# Redesigning a nanobody against YafQ

The target is the mRNA interferase YafQ from Bacteroidota.

Target sequence: MYQLEQTGKFKKDIKLAKKRGLDMRLLDEVVTHLVEKGSLPQKNKPHKLTGNYKGFWECHIQSDWLLVWEQDEAIRLITLTRTGTHSDLF

Starting nanobody, numbered sequentially along the chain: QVQLVESGGGLVQAGGSLRLSCAASGSISSDYIMGWYRQAPGKQRELVATINNDGSTHYADSVKGRFTISRDNAKNTVYLQMNSLKPEDTAVYYCRHLDFGSGEFRIYWGQGTQVTVSS

Predicted starting complex, target first:
């Protein structure tokens, strides 16, 4: 099981997701699985980012709803970094 | 901080009923999802039922029609009424609270309560 933290940008992203009416149960399911297992099933298409986001992970909560996080295996910490559409994040 | 205390687990015959309770205390925001997860031996923890702060509910297919989640706002307590229990329902049942008020995404788990359904 991992410890969970989040960034200030993630907190703002959550407020926007709520305002847009996105189904928070879906984000909840993904984050729970990630915290418990440190990985996600293939349906979420988890992968490492490159370039400016080197060192970050990304997955799909659903079509055009992304989650971006960092994962530190030494201290078993997951830091939720961003969530939203491709346009919001990139 | 949110603290969760489950109760109501136990041993029951197939076809019987149990009611689980989860009392929440501490700093509870108005933006939350509460629910129940379960974990059978050798299996992954799975969602059973959730209830949002607006009262909307969601159920796993395996429990639809048999289980009912409800909430008493005055007591900050969520209930899981489990009817027509089957041996396959045997698991540790965990209460879970997601708080996302003010953009804070915080997950809290109860200690779990054992439910055992004998044939």
């Amino acid at each position: 099981m991992y410890q969970l933290e989040q960034t200030g940008k993630f907190k703002k992203d959550i407020k926007l997701a709520k305002k847009r009416g996105l189904d928070m149960r879906l984000l909840d399911e993904v984050v729970t699985h990630l915290v418990e297992k440190g990985s996600l099933p293939q349906k979420n298409k988890p992968h490492k980012l490159t370039g400016n986001y080197k060192g970050f992970w990304e997955c799909h909560i659903q079509s055009d709803w992304l989650l971006v996080w960092e994962q530190d295996e030494a201290i078993r910490l997951i830091t939720l970094t961003r969530t939203g559409t491709h346009s919001d994040l990139f | 901080q949110v603290q969760l205390v489950e109760s109501g687990g136990g041993l029951v015959q197939a076809g019987g009923s149990l009611r689980l309770s989860c009392a929440a205390s501490g700093s509870i925001s108005s933006d939350y999802i509460m629910g129940w997860y379960r974990q059978a031996p050798g299996k992954q923890r799975e969602l059973v039922a959730t209830i949002n702060n607006d009262g909307s509910t969601h159920y796993a297919d395996s429990v639809k029609g048999r289980f009912t989640i409800s909430r008493d706002n005055a007591k900050n307590t969520v209930y899981l009424q489990m009817n027509s229990l089957k041996p396959e329902d045997t698991a540790v049942y965990y209460c879970r609270h997601l708080d996302f008020g003010s953009g804070e995404f915080r997950i809290y788990w109860g200690q779990g309560t054992q439910v055992t359904v004998s044939s």

All structures and outcomes here are model predictions, untested by experiment.

## Round 1: D31I/R96S

The binder's Asp31, in CDR1, forms a salt bridge with target Lys18. Its Arg96, in CDR3, forms another with target Asp28 and hydrogen-bonds to Thr32. With D31I/R96S, the complex is predicted to form far less readily.

No reliable pose emerges. Losing two charge pairs is the likely cause, though neither swap can be blamed individually. The starting design stays.

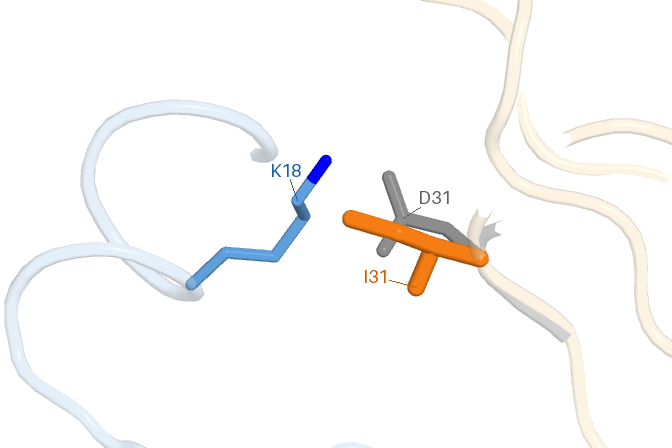
D31I near target Lys18, with the variant laid onto the earlier pose, the old side chain gray, the new one orange and the target residue blue. Throughout, dashed lines are the polar contacts of just the one model drawn; a bond that most other predictions lack is treated as absent in the text.

## Round 2: S102W

S102W puts a large aromatic group in CDR3, where Ser102 just brushes target Lys15. According to the prediction, this makes the binder worse at holding the target.

The variant cannot be placed with confidence, so contacts offer no explanation. Tryptophan may be too bulky for this loop, and it is dropped.

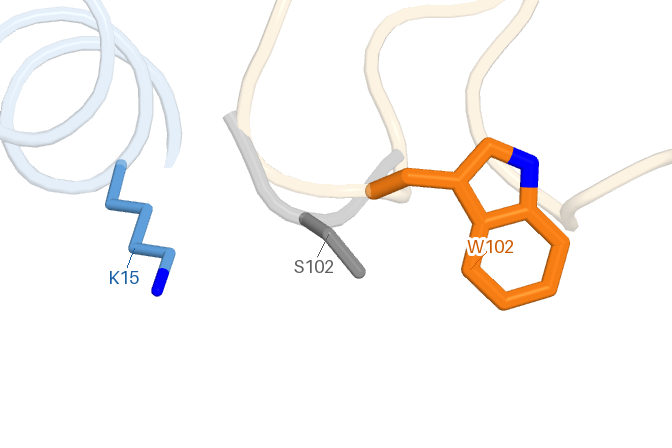
S102W beside target Lys15.

## Round 3: S102R

S102R replaces the same serine, near target Lys15, with a long, positive side chain. The variant roughly keeps its predicted affinity.

Arg102 only grazes target Lys18, and the binder's His58 loses its hydrogen bond to target Arg25. A flexible, charged side chain can probably stay in solvent here. With nothing gained, the starting design remains.

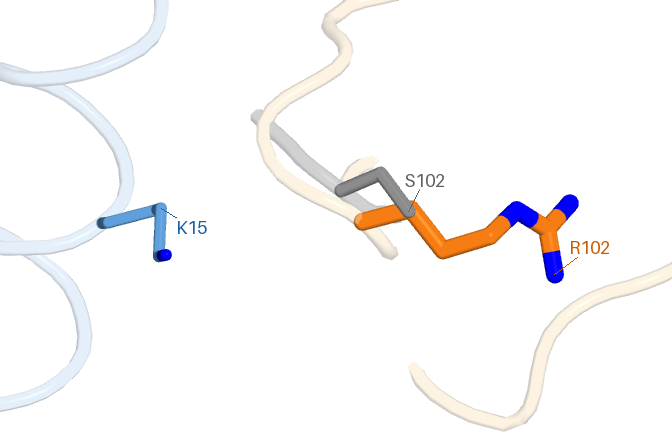
S102R beside target Lys15.

## Round 4: H58P

In CDR2, His58 rests against target Arg25 and hydrogen-bonds to it. If the binder undergoes H58P, the complex is expected to form far less readily.

There is no dependable pose, and the swap is discarded. Round 3 lost the hydrogen bond without evident cost, so lost packing or a backbone distorted by proline is the likelier cause.

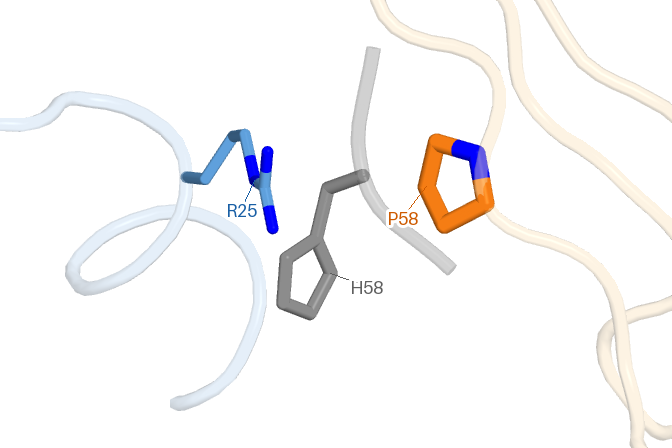
H58P next to target Arg25.

## Round 5: I107V

I107V trims one carbon from CDR3's Ile107, which lightly touches target Leu4, Asp28, Val31 and Thr32. The modelled binder is about as good at holding the target as before.

Val107 makes no persistent contact. Binder Gln44 trades packing for a hydrogen bond with target Lys37, while the Arg45 salt bridge to target Glu36 and the His58 hydrogen bond disappear. Isoleucine apparently contributes little that trimming could remove. The swap is not kept.

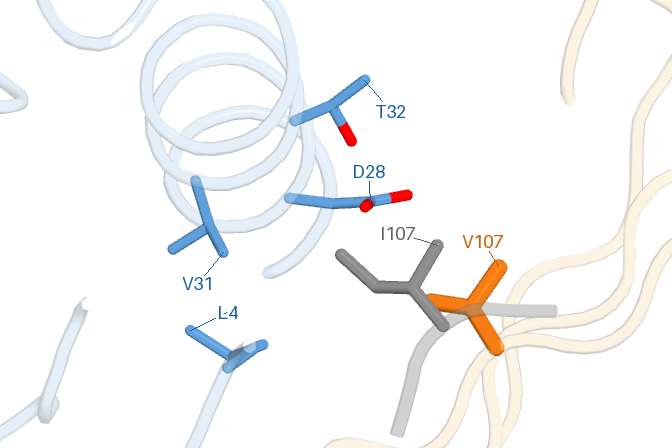
I107V with target Leu4, Asp28, Val31 and Thr32.

## Round 6: S102D/E104S

The binder's Ser102 skims target Lys15, while its Glu104 lies against target Lys11 in a salt bridge. The S102D/E104S variant gains predicted affinity and becomes the best design so far.

Asp102 still only skims Lys15, and Ser104 grazes target Gln6 and Ile14. Binder Gly103 gains a backbone hydrogen bond to Gln6, and Phe105 reaches target Leu80, although the His58 hydrogen bond goes. The loop may settle better, with aspartate suiting the nearby lysines, but the two swaps' effects cannot be separated.

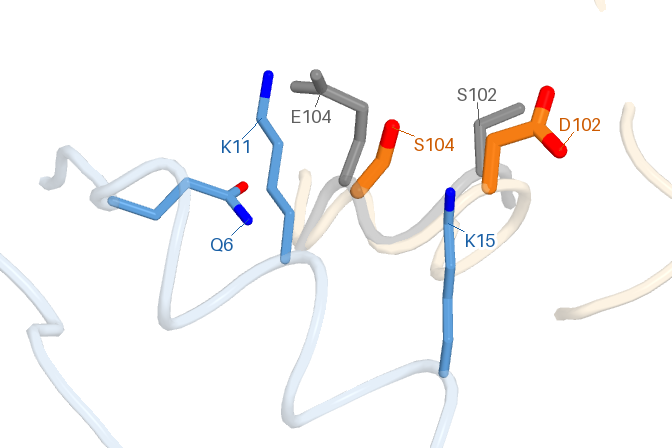
S102D/E104S with target Gln6, Lys11 and Lys15.

## Round 7: G103D/S104D

G103D/S104D adds two negative charges to CDR3. Gly103 bonds to target Gln6 through its backbone, and Ser104 brushes Gln6 and Ile14. With both swaps, the complex is predicted to form far less readily.

That bond is lost, leaving Asp103 and Asp104 in faint contact with target Lys11 and Gln6, respectively. New loop contacts with target Leu4, Lys15 and Lys18 do not compensate. Losing glycine's flexibility or lining up three aspartates may strain the loop. Neither swap is kept.

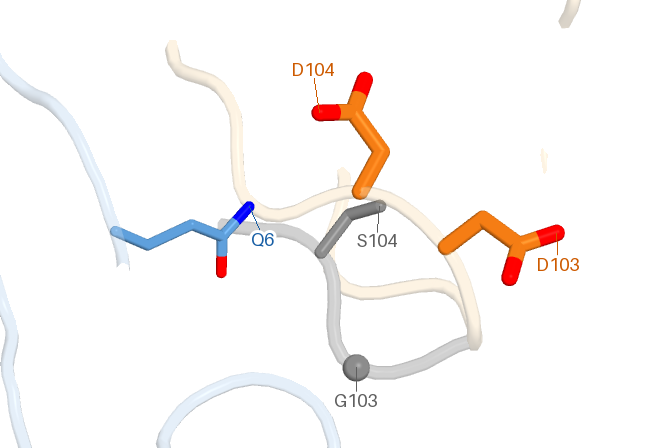
G103D/S104D near target Gln6, with the old binder laid onto the new pose.

## Round 8: S104K

S104K puts a positive charge where the binder's serine lightly meets target Gln6 and Ile14. According to the prediction, the binder becomes far worse at holding the target.

No trustworthy pose is available, but repulsion from target Lys11, the original glutamate's partner, is plausible. Ser104 stays.

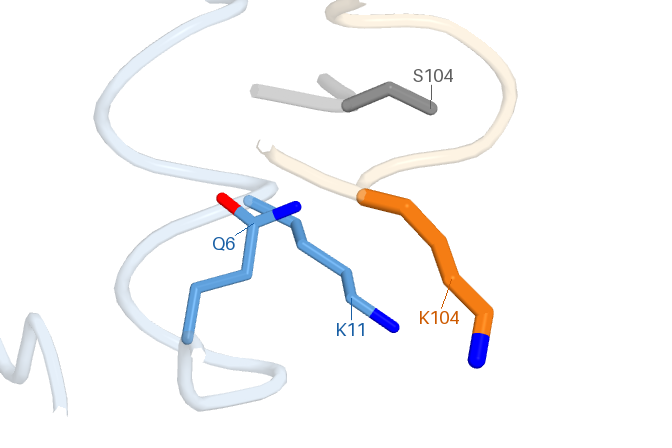
S104K with target Gln6 and Lys11.

## Round 9: I107M

The binder's Ile107 now scarcely reaches target Leu4 and Thr32. The I107M variant gains computed affinity and becomes the best design so far.

Met107 packs against target Val31 and Thr32, and binder Phe105 adds contact with target Met24. The longer, unbranched methionine probably reaches a helix surface that isoleucine and valine cannot cover.

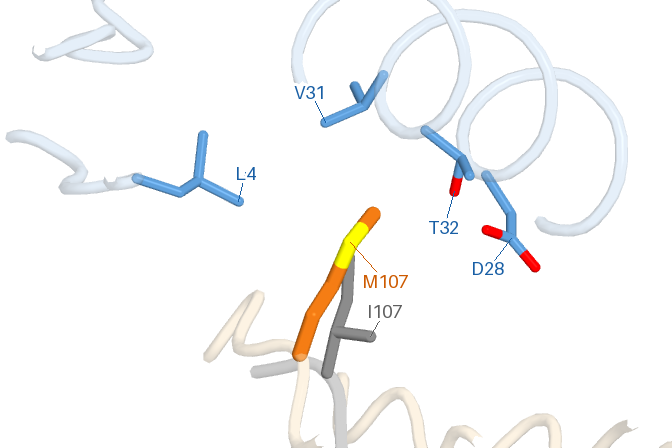
I107M with target Leu4, Asp28, Val31 and Thr32.

## Round 10: F105L

CDR3's Phe105 sits among the target's hydrophobic Phe10, Met24, Leu27, Val31 and Leu80, with a backbone hydrogen bond to Gln6. After F105L, the complex is expected to form more readily, making this the best design so far.

Leu105 keeps that bond and the Phe10, Leu27 and Val31 contacts, exchanging Met24 and Leu80 for packing against Gln6 and Ile14. Binder Gly101 gains a backbone hydrogen bond to target Lys18. A smaller hydrophobic side chain may let the loop seat more snugly.

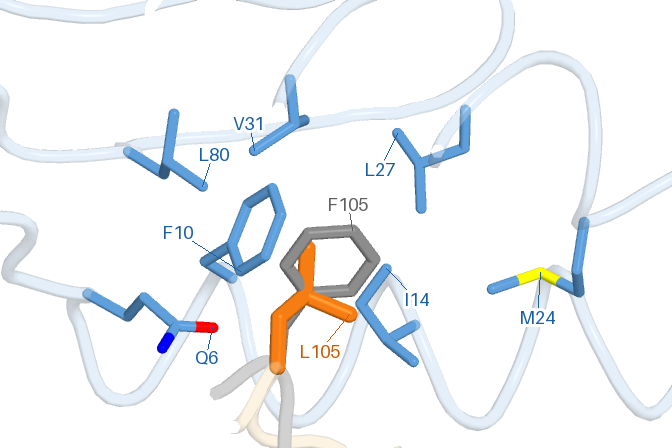
F105L among target Gln6, Phe10, Ile14, Met24, Leu27, Val31 and Leu80.

## Round 11: N52L/S104T

CDR2's Asn52 grazes target Arg25, and CDR3's Ser104 now grazes target Gln6 and Lys11. In the prediction, N52L/S104T leaves the binder neither clearly better nor worse at holding the target.

Leu52 rests against Arg25, while Thr104 keeps serine's faint contacts. Both positions seem to tolerate these changes, unless opposing effects cancel. The pair is not carried forward.

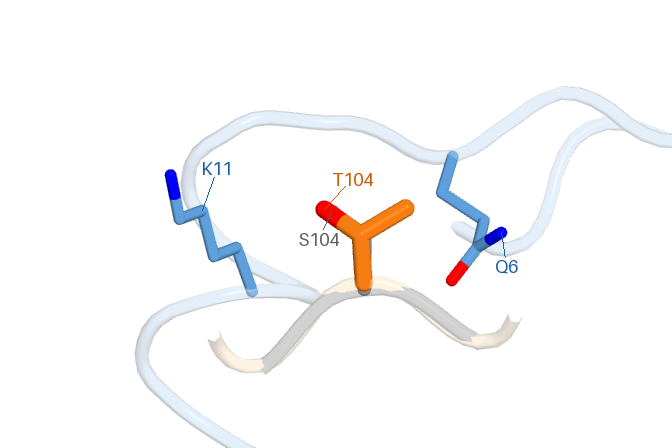
S104T with target Gln6 and Lys11.

## Round 12: G103L

In the best design so far, Gly103 lightly touches target Gln6, Lys11, Ile14 and Lys15. The G103L variant loses a great deal of predicted affinity.

Leu103 makes a backbone hydrogen bond to Lys11, and binder Trp109 meets target Thr32. However, target Lys18 loses its packing with binder Asp31 and its bond to Gly101, and Leu105 no longer packs against target Gln6. The added side chain probably displaces the loop, and glycine stays.

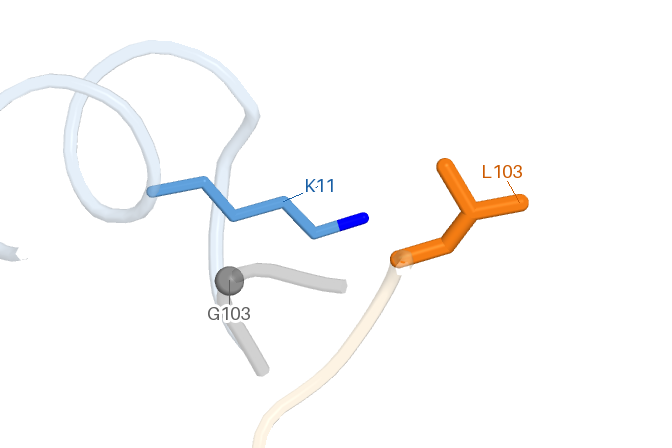
G103L near target Lys11, with the old binder laid onto the new pose.

## Round 13: I33H

CDR1's Ile33 lies across target Met24, Arg25 and Asp28. If the binder undergoes I33H, the modelled complex forms far less readily.

His33 still contacts Met24 and Arg25 and hydrogen-bonds to Asp28, while binder Trp109 gains packing against target Met1, Thr32 and Glu36. Yet the same Lys18 contacts vanish as in round 12. A polar ring may fit this spot poorly and shift the binder. Ile33 is retained.

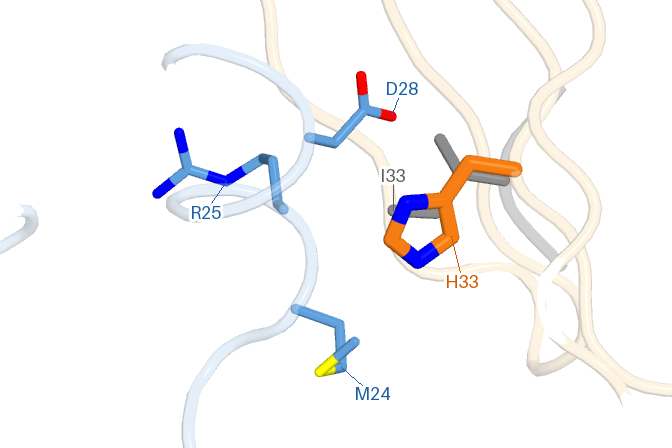
I33H with target Met24, Arg25 and Asp28.

## Round 14: S104D/L105Y

The binder's Ser104 brushes target Gln6 and Lys11, while its Leu105 nestles against target Gln6, Phe10, Ile14, Leu27 and Val31. S104D/L105Y is predicted to make the binder far worse at holding the target.

Asp104 hydrogen-bonds to Gln6, and Tyr105 to target Asp28. Binder Ile33 loses its packing against Asp28, and Gly101 its bond to target Lys18. Either the charge or the larger ring could be responsible, and both are dropped.

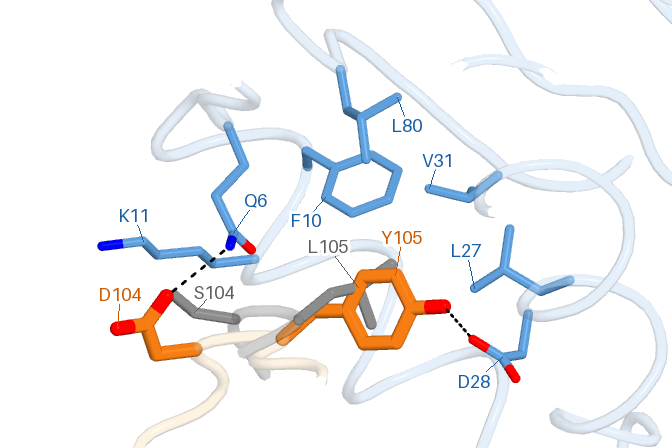
S104D/L105Y with target Gln6, Phe10, Lys11, Leu27, Asp28, Val31 and Leu80.

## Round 15: L105Y

L105Y alone replaces the binder's leucine in the patch around target Phe10, Ile14, Leu27 and Val31. This variant suffers a large loss of predicted affinity.

Tyr105 again bonds to target Asp28 and trades Gln6 and Ile14 packing for Leu80. The same Ile33 and Gly101 contacts go, as does binder Tyr37's packing against target Thr32. Tyrosine is therefore enough to account for round 14, perhaps because its bulk and hydroxyl unsettle a hydrophobic site. Leu105 stays.

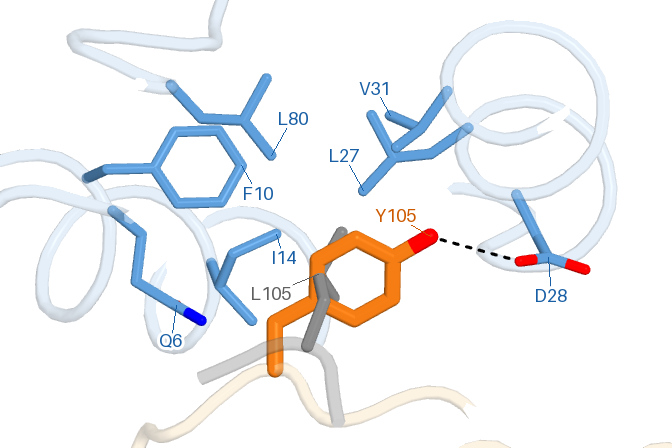
L105Y among target Gln6, Phe10, Ile14, Leu27, Asp28, Val31 and Leu80.

## Round 16: G103A

G103A adds a methyl group to the binder's Gly103, which skims target Gln6, Lys11, Ile14 and Lys15. The complex is expected to form far less readily.

Ala103 packs against the latter three, and binder Arg45 against target Glu36. But the Lys18 contacts lost in round 12 go again, and Leu105 leaves target Val31. The loop seems to need glycine's small size or backbone freedom, and the swap is discarded.

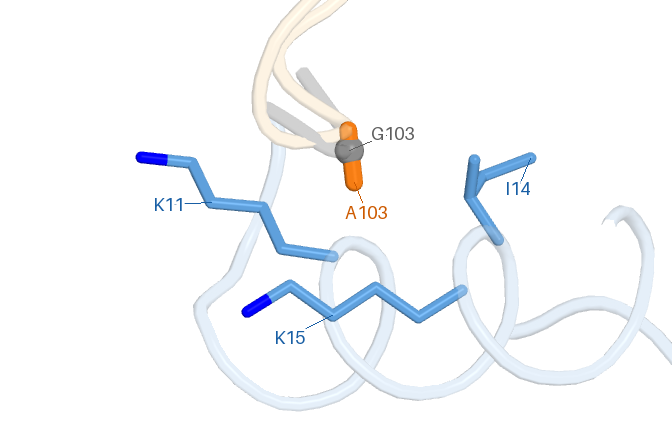
G103A with target Lys11, Ile14 and Lys15.

## What YafQ wants from a binder

The best design overall carries S102D/E104S/F105L/I107M. It is predicted to bind far better than the start, with a confidently modelled interface.

Final sequence: QVQLVESGGGLVQAGGSLRLSCAASGSISSDYIMGWYRQAPGKQRELVATINNDGSTHYADSVKGRFTISRDNAKNTVYLQMNSLKPEDTAVYYCRHLDFGDGSLRMYWGQGTQVTVSS

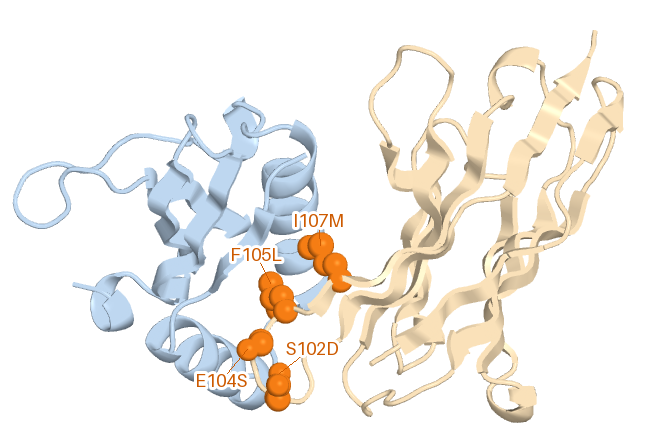
The final complex, with the target pale blue, the binder pale orange and the side chains changed from the start as orange spheres.

The predictions favor a hydrophobic center on the binder: leucine at 105 against target Phe10, Ile14, Leu27 and Val31, methionine at 107 reaching Val31 and Thr32, and isoleucine at 33 over Met24 and Arg25. Binder Leu98 and Phe100 add packing but were never varied.

Around this center, the favored design pairs binder Asp31, Arg96 and Arg45 with target Lys18, Asp28 and Glu36, respectively, and rests His58 on target Arg25. CDR3 makes backbone hydrogen bonds to target Gln6 and Lys18, and does best with glycine at 103, a small neutral residue at 104 and a polar one, such as aspartate, at 102.

The predictions argue against removing Asp31 and Arg96 together, and against histidine at 33, proline at 58, tryptophan at 102, a side chain at 103, lysine at 104 and tyrosine at 105. A new local contact appears to be worth little if it unseats the rest of the interface.